Designing a minibinder against a barstar domain protein

An aspartate on one helix of the target, surrounded by arginines from the starting binder, is the most distinctive residue of this site. The target is a barstar (barnase inhibitor) domain-containing protein from Intrasporangiaceae, possibly shown as a single domain, and the binder has 91 residues. Every structure and outcome here is computed, and none rests on a binding measurement.

Target: MRVLNDRVDLDGLIADAVEEGRQVQVIPGRATKQATLEAFSQELNFPEWFGMNLDALADCLDTLARESEGEWEIVWDGIAELRRDDPRAAAGIESILRELNDEHPKVHVTLINR

Starting binder: QKRRYFSREDVEKVADRILRLAKAEGDERLERIIERLVEQYGGPYSLKNQLNLMYRLLRYLMRKGGSFSGLDREDVRDAFRLIKELLRRAQ

The two are predicted to dock like this:
Amino acid sequence: MRVLNDRVDLDGLIADAVEEGRQVQVIPGRATKQATLEAFSQELNFPEWFGMNLDALADCLDTLARESEGEWEIVWDGIAELRRDDPRAAAGIESILRELNDEHPKVHVTLINR
Amino acid sequence: QKRRYFSREDVEKVADRILRLAKAEGDERLERIIERLVEQYGGPYSLKNQLNLMYRLLRYLMRKGGSFSGLDREDVRDAFRLIKELLRRAQ
């Protein structure tokens, strides 16, 4: 898992990842835990029964990683607002994403601190 | 529940339009990238995500220079307009 700053050229990062054969998902930053969980659910097509909590996020991400083929790039773009306004939720989600990358080497994770 | 306001056919039409532009300009990198993006179906991939990636890729390539940079081409603007319209419908 890598953490990049606000100087990153996200569109170029995406172009490079796609060119390398990675399947790219960009998760937009949000101000609250619930809005962040909704963004993950929407962008990653979580099932309708998604429980909107961190345990459910971890389970859905792990299932997704096990069931998907090929390599991925998950980009959480804009983590600064949540880190400021709900640091416990931000740390929890960051830990889940780090574990996802550690447990699934084909799943690449990039956080953009902006 | 998120509703889908466009289909796989809509995404393929956008991709085909970008591919034709890339081929006309000899932009082999854009051709390769779009071809790989179109092949990514199902699983974690939503059609909205594919469309967002196409928008970002087109924007990146126009900004970085090359055949599309600084050009006031109607077909490039039509591609952007179509992408923005489809994304606005996908709530």

That aspartate is Asp11. Its helix also presents nonpolar Ile14, Ala15 and Val18 and acidic Asp16 and Glu19, and a strand with Gln23, Val24 and Gln25 lies alongside. The binder meets this surface with its second and third helices. Each round alters the best design so far and is compared with it. Substitutions are always in the binder, and the residues they touch belong to the target.

Round 1 makes Leu37→Ala + Tyr60→His. Leu37 grazes Val18, while Tyr60 lies against Asp9, Asp11, Gly12 and Ala15. The variant ranks far lower, with no reliable placement on the target. Both side chains shrink, so lost nonpolar packing is a plausible cause.

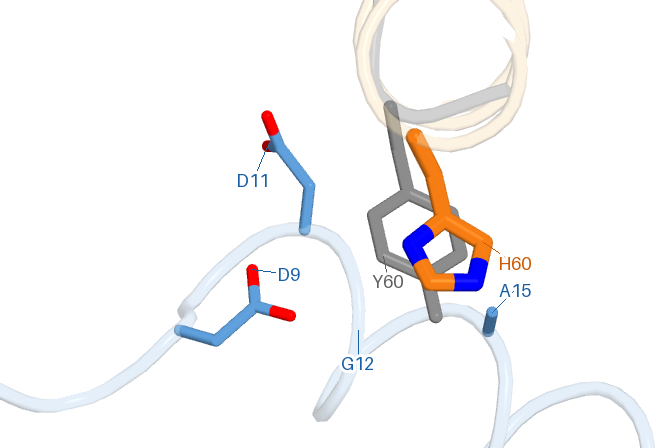
Tyr60→His near target Asp9, Asp11, Gly12 and Ala15, with the old side chain gray, the new one orange and target residues blue. Dashes in these pictures mark polar contacts in a single prediction; a bond that most other predictions lack is treated as absent in the text.

Round 2 tries Arg29→Glu + Pro44→His. Arg29 forms salt bridges with Asp16 and Glu19; Pro44 touches Leu64 and Trp72, and its backbone hydrogen-bonds to Gln25. Predicted binding is much weaker, and the binder's position becomes uncertain. Glutamate probably repels the acids that arginine attracted, though the histidine may contribute.

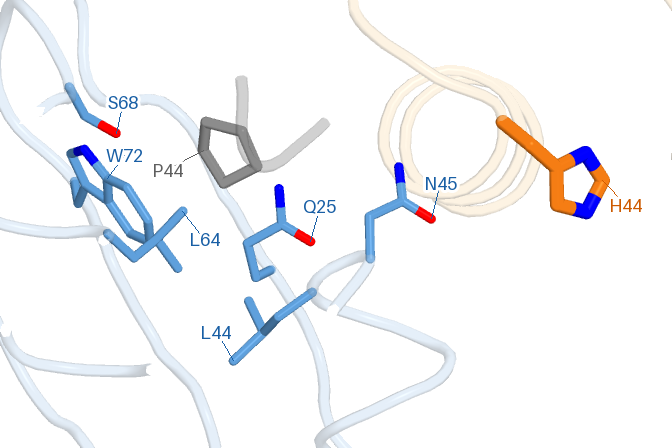
Pro44→His, overlaid on the earlier pose, near target Gln25, Leu64 and Trp72.

Round 3 pairs Lys2→Arg + Leu53→Phe. Lys2 only brushes Gln42, whereas Leu53 nestles against Ile14 and Val24. The modelled interface deteriorates sharply, leaving no dependable arrangement. A rigid ring may fit poorly where leucine sat.

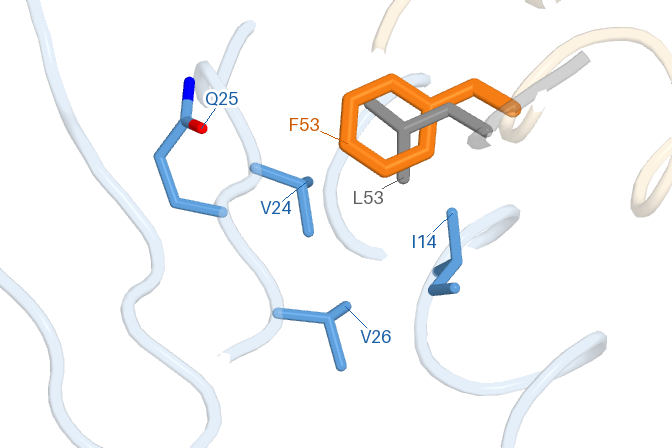
Leu53→Phe beside target Ile14 and Val24.

In round 4, Arg29→Asn + Arg59→Lys alters the salt-bridge partners of Asp16 and Glu19, and of Asp11, respectively. This variant is predicted to bind far worse and has no convincing docked position. Asparagine is short and neutral, and lysine offers fewer hydrogen bonds than arginine, so either could weaken the pairing with these acids.

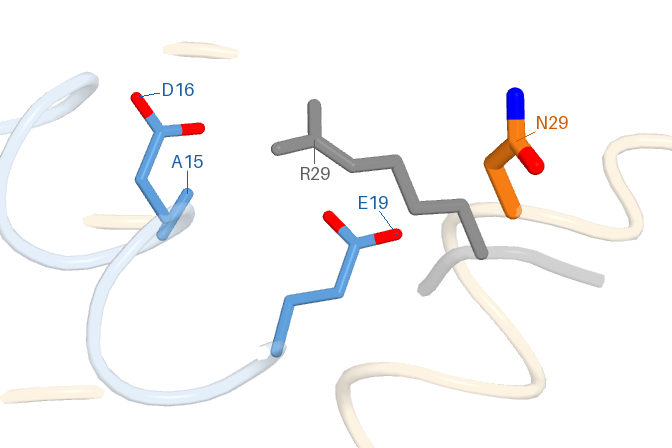
Arg29→Asn near target Ala15, Asp16 and Glu19.

Round 5 introduces Gln40→Met + Ser46→Asp. Gln40 hydrogen-bonds to the backbone of Arg22 and leans on Gln23; Ser46 skims Glu43 and Asn45. The design ranks far higher, and both substitutions are carried forward. Met40 spreads across Val18, Gly21, Arg22 and Gln23, Asp46 makes no lasting contact, and binder Tyr45 loses its packing against Gln25. Wider nonpolar coverage could help, as could an aspartate stabilizing the start of the binder's third helix, but neither is tested alone.

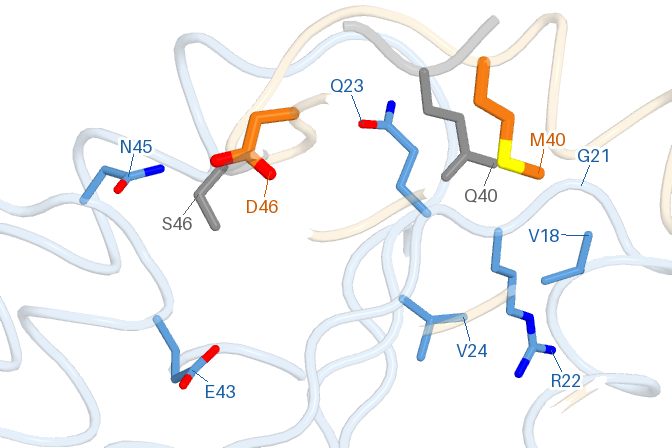
Gln40→Met + Ser46→Asp with target Val18, Gly21, Arg22, Gln23, Glu43 and Asn45.

Round 6 makes Arg29→Ala + Tyr41→Phe. Arg29 pairs with Asp16 and Glu19, and Tyr41 lightly touches Gln23. The pair is predicted to impair binding severely, and no trustworthy complex emerges. Glutamate, asparagine and alanine at 29 all give up the positive charge, which suggests that it matters, although each comes with another substitution.

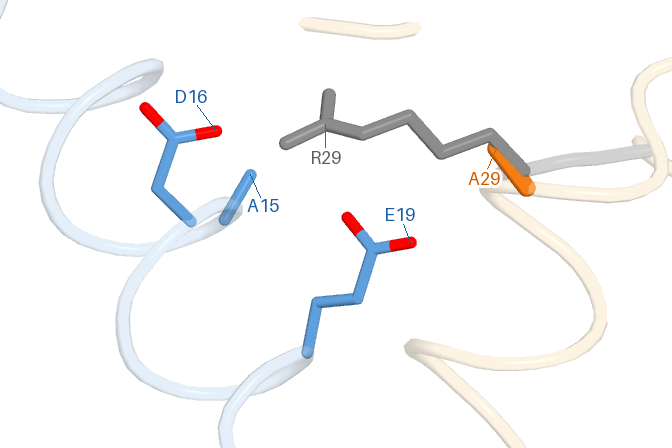
Arg29→Ala near target Ala15, Asp16 and Glu19.

Round 7 tests Ile33→Tyr + Tyr60→Glu. Ile33 rests on Ala15, Val18 and Glu19, and Tyr60 covers Asp11, Gly12 and Ala15. The result ranks much lower, with its placement unresolved. Tyrosine may crowd the target helix, while glutamate removes a broad ring and brings negative charge near Asp11.

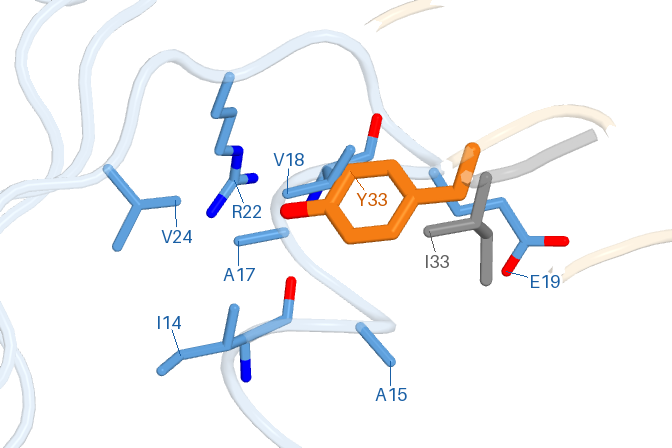
Ile33→Tyr, overlaid on the earlier pose, near target Ala15, Val18 and Glu19.

Round 8 brings Tyr41→Ser + Pro44→Tyr. Tyr41 grazes Gln23, and Pro44 at this stage contacts Trp72. Predicted binding is essentially unchanged, and the pair is not kept. Ser41 still grazes Gln23, while Tyr44 touches Leu64 and Trp72 and hydrogen-bonds to the backbone of Leu64 and Ala65. Extra contacts at this edge evidently need not bring a net gain.

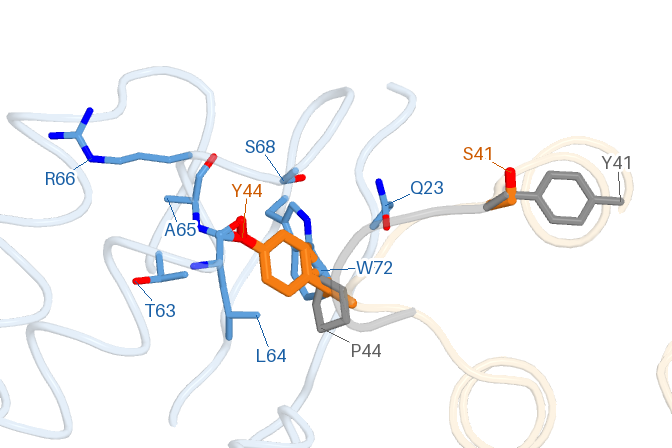
Tyr41→Ser + Pro44→Tyr with target Gln23, Leu64, Ala65 and Trp72.

Round 9 combines Tyr45→His + Leu53→Gln. Tyr45 lies on Gln23, and Leu53 on Ile14 and Val24. The variant is predicted to bind more weakly. His45 hydrogen-bonds to Gln25, Gln53 keeps leucine's neighbors and adds a hydrogen bond to the Val24 backbone, and binder Leu37 settles onto Val18. The new bonds may not repay the cost of burying a polar amide against nonpolar side chains.

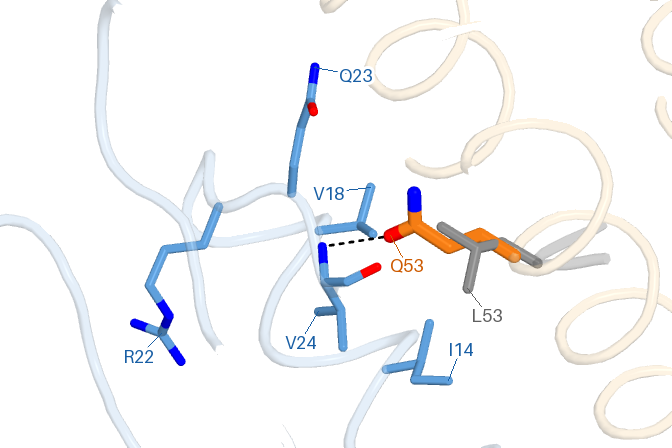
Leu53→Gln among target Ile14, Val18 and Val24.

Round 10 makes Ile33→Phe + Leu57→Ile. Both original residues touch Ala15, and Ile33 also meets Val18 and Glu19. The modelled interface deteriorates badly, and no clear binding position remains. Both substitutions are nonpolar, so shape is the likelier problem: a bulky ring at 33, or branching near the backbone at 57.

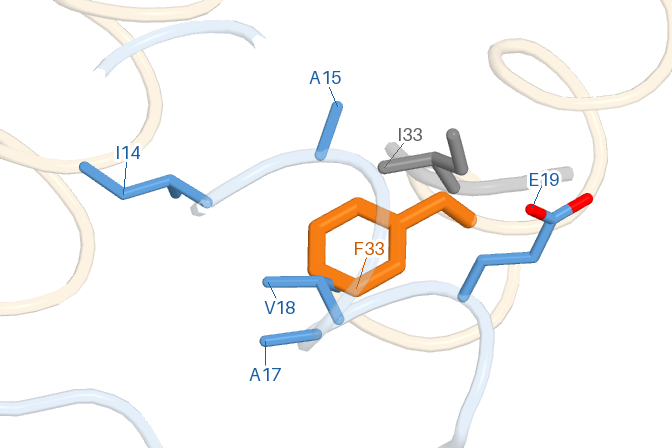
Ile33→Phe, overlaid on the earlier pose, near target Ala15, Val18 and Glu19.

In round 11 the substitutions are Arg36→Tyr + Leu53→Met. Arg36 lies along Val18 and Glu19, hydrogen-bonding to the latter's backbone, and Leu53 contacts Ile14 and Val24. The design ranks far lower and cannot be placed with confidence. Tyrosine may be unable to reproduce arginine's backbone bond, and methionine may fit less snugly than leucine.

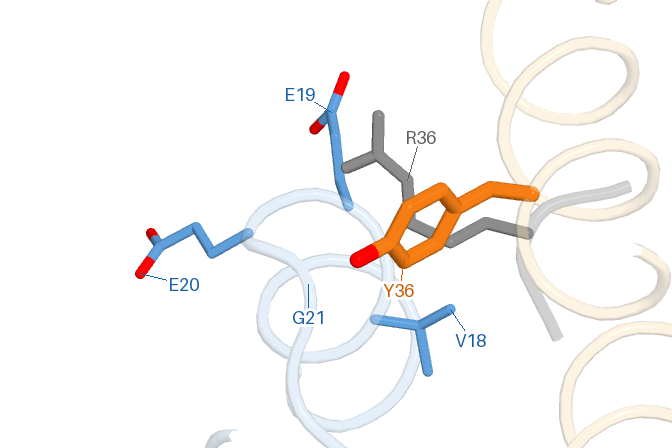
Arg36→Tyr near target Val18, Glu19, Glu20 and Gly21.

Round 12 tries Ile33→Arg + Leu53→Glu, at the residues that between them cover Ile14, Ala15, Val18, Glu19 and Val24. Binding is predicted to be much worse, again without a credible complex. Burying charges on this largely nonpolar patch is probably costly. Like the rings tried at 33, arginine is also larger than isoleucine.

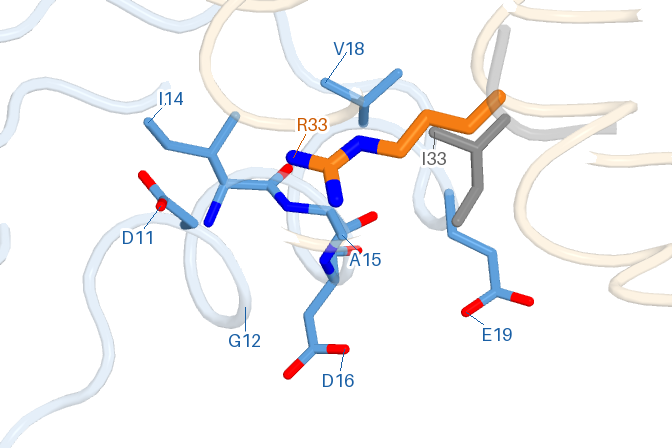
Ile33→Arg, overlaid on the earlier pose, near target Ala15, Val18 and Glu19.

Round 13 makes Asn49→Gln + Arg63→Lys. Asn49 hydrogen-bonds to the Val24 backbone; Arg63 forms salt bridges with Asp9 and Asp11 and rests against the latter. These substitutions are predicted to impair binding. Gln49 keeps the backbone bond and adds packing and a hydrogen bond with Gln25, while Lys63 keeps the salt bridges but loses the packing. Arginine's flat end group may suit Asp11 better, though the contacts do not clearly explain the decline.

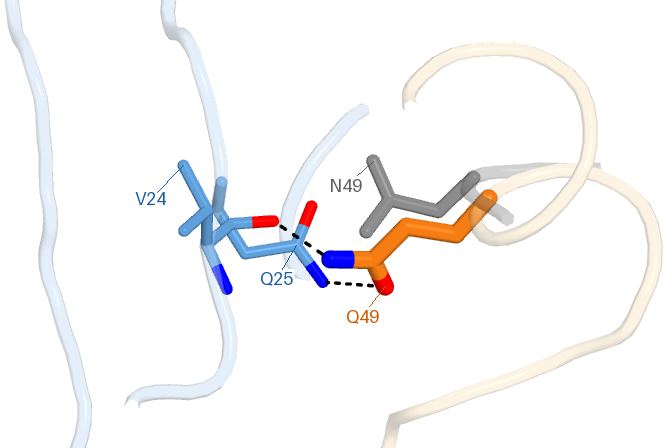
Asn49→Gln beside target Val24 and Gln25.

Round 14 tests Arg36→Asn + Arg63→Asn. Arg36 contacts Val18 and Glu19, and Arg63 pairs with Asp9 and Asp11. The variant ranks lower. Asn36 hydrogen-bonds to the backbone of Val18 and Glu19 but no longer packs against them, and Asn63 has no persistent partner. Lost reach and lost positive charge are likely causes on this acidic surface.

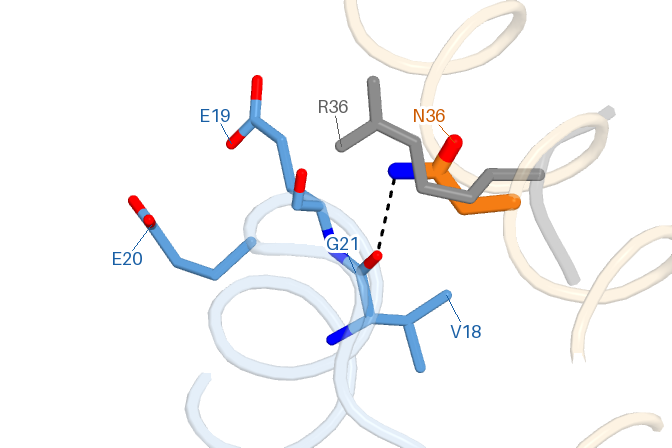
Arg36→Asn near target Val18, Glu19, Glu20 and Gly21.

Round 15 makes Met40→Gln + Tyr45→Phe. Met40 spans Val18, Gly21, Arg22 and Gln23, and Tyr45 touches Gln23. The ranking stays about level, so the best design so far is retained. Gln40 recovers its contacts with Gln23 and the Arg22 backbone, and Phe45 reaches Gln23, Gln25 and Trp72. Either phenylalanine compensates for losing methionine, or Asp46 accounts for more of round 5's gain than its contacts suggest.

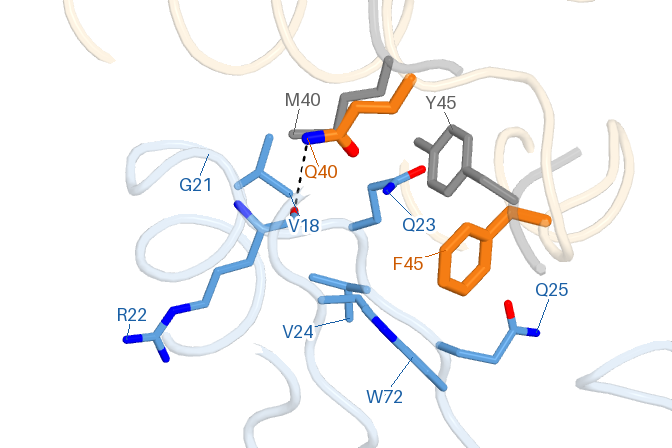
Met40→Gln + Tyr45→Phe with target Val18, Arg22, Gln23, Gln25 and Trp72.

Round 16 joins Leu37→Ala + Leu53→Phe. Leu37 just reaches Val18, and Leu53 sits on Ile14 and Val24. The variant is predicted to bind far more weakly, with no well-defined placement. Shrinking one leucine apparently does not make up for enlarging the other, and may loosen the binder's own core.

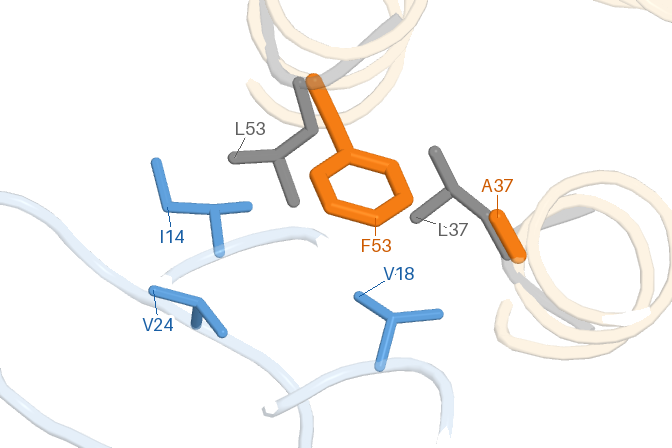
Leu37→Ala + Leu53→Phe near target Ile14, Val18 and Val24.

Round 17 introduces Phe6→Pro + Arg56→His. Phe6, in a loop, has no regular contact with the target; Arg56 lies against Leu10, Asp11 and Ile14 and forms a salt bridge with Asp11. The modelled interface improves, and both substitutions are kept. His56 still touches Leu10 and Ile14 and now hydrogen-bonds to Asp11, Pro6 stays clear of the target, and binder Met40 loses touch with Gly21. A compact ring may suit a spot where binder Arg59 and Arg63 already supply charge, but proline could also help by stiffening its loop.

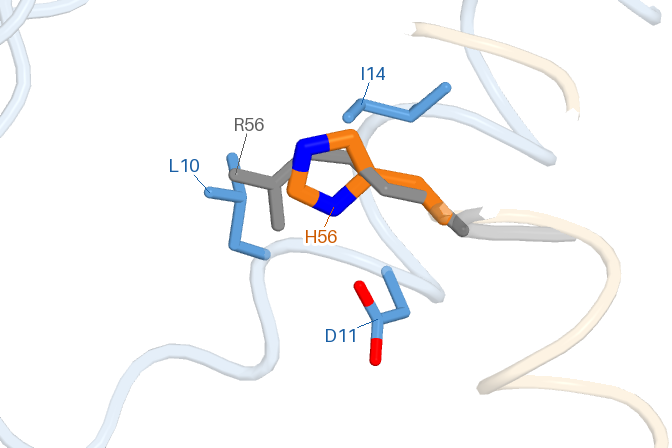
Arg56→His beside target Leu10, Asp11 and Ile14.

The best design overall carries Phe6→Pro + Gln40→Met + Ser46→Asp + Arg56→His. It ranks far higher than the start, and its interface is predicted with confidence.

Final binder: QKRRYPSREDVEKVADRILRLAKAEGDERLERIIERLVEMYGGPYDLKNQLNLMYHLLRYLMRKGGSFSGLDREDVRDAFRLIKELLRRAQ

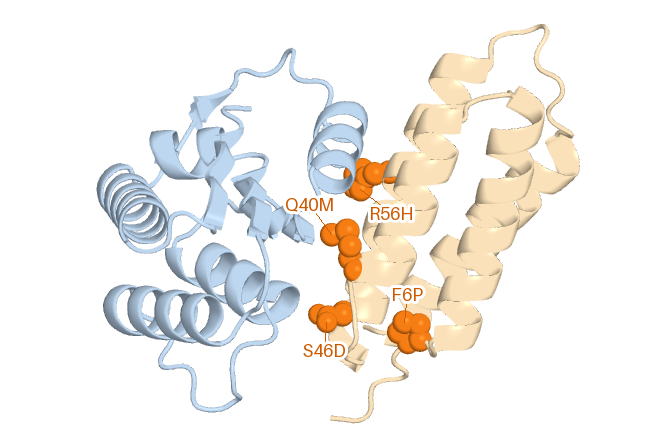
The final complex, with the target pale blue, the binder pale orange and side chains that differ from the start as orange spheres.

Because substitutions come in pairs, the lessons for individual positions are inferences. The predictions favor positive charge facing the target's acids: binder Arg29 at Asp16 and Glu19, Arg59 at Asp11, and Arg63 at Asp9 and Asp11. Between these, they favor closely fitting aliphatic residues, with binder Ile33, Leu53 and Leu57 covering target Ile14, Ala15, Val18 and Val24, and Leu37 nearby. Binder Tyr60 lays a broad ring over Gly12 and Ala15, His56 combines nonpolar contact with a hydrogen bond to Asp11, and Arg36 and Asn49 bond to the target backbone at Glu19 and Val24.

Binder positions 40, 41, 44 and 45 appear more tolerant, though Met40 with Asp46 gives the largest predicted gain. The predictions argue against larger side chains at 33, aromatic or polar ones at 53, and removing the positive charge at 29 or 63. On this target, added hydrogen bonds alone do not assure better predicted binding.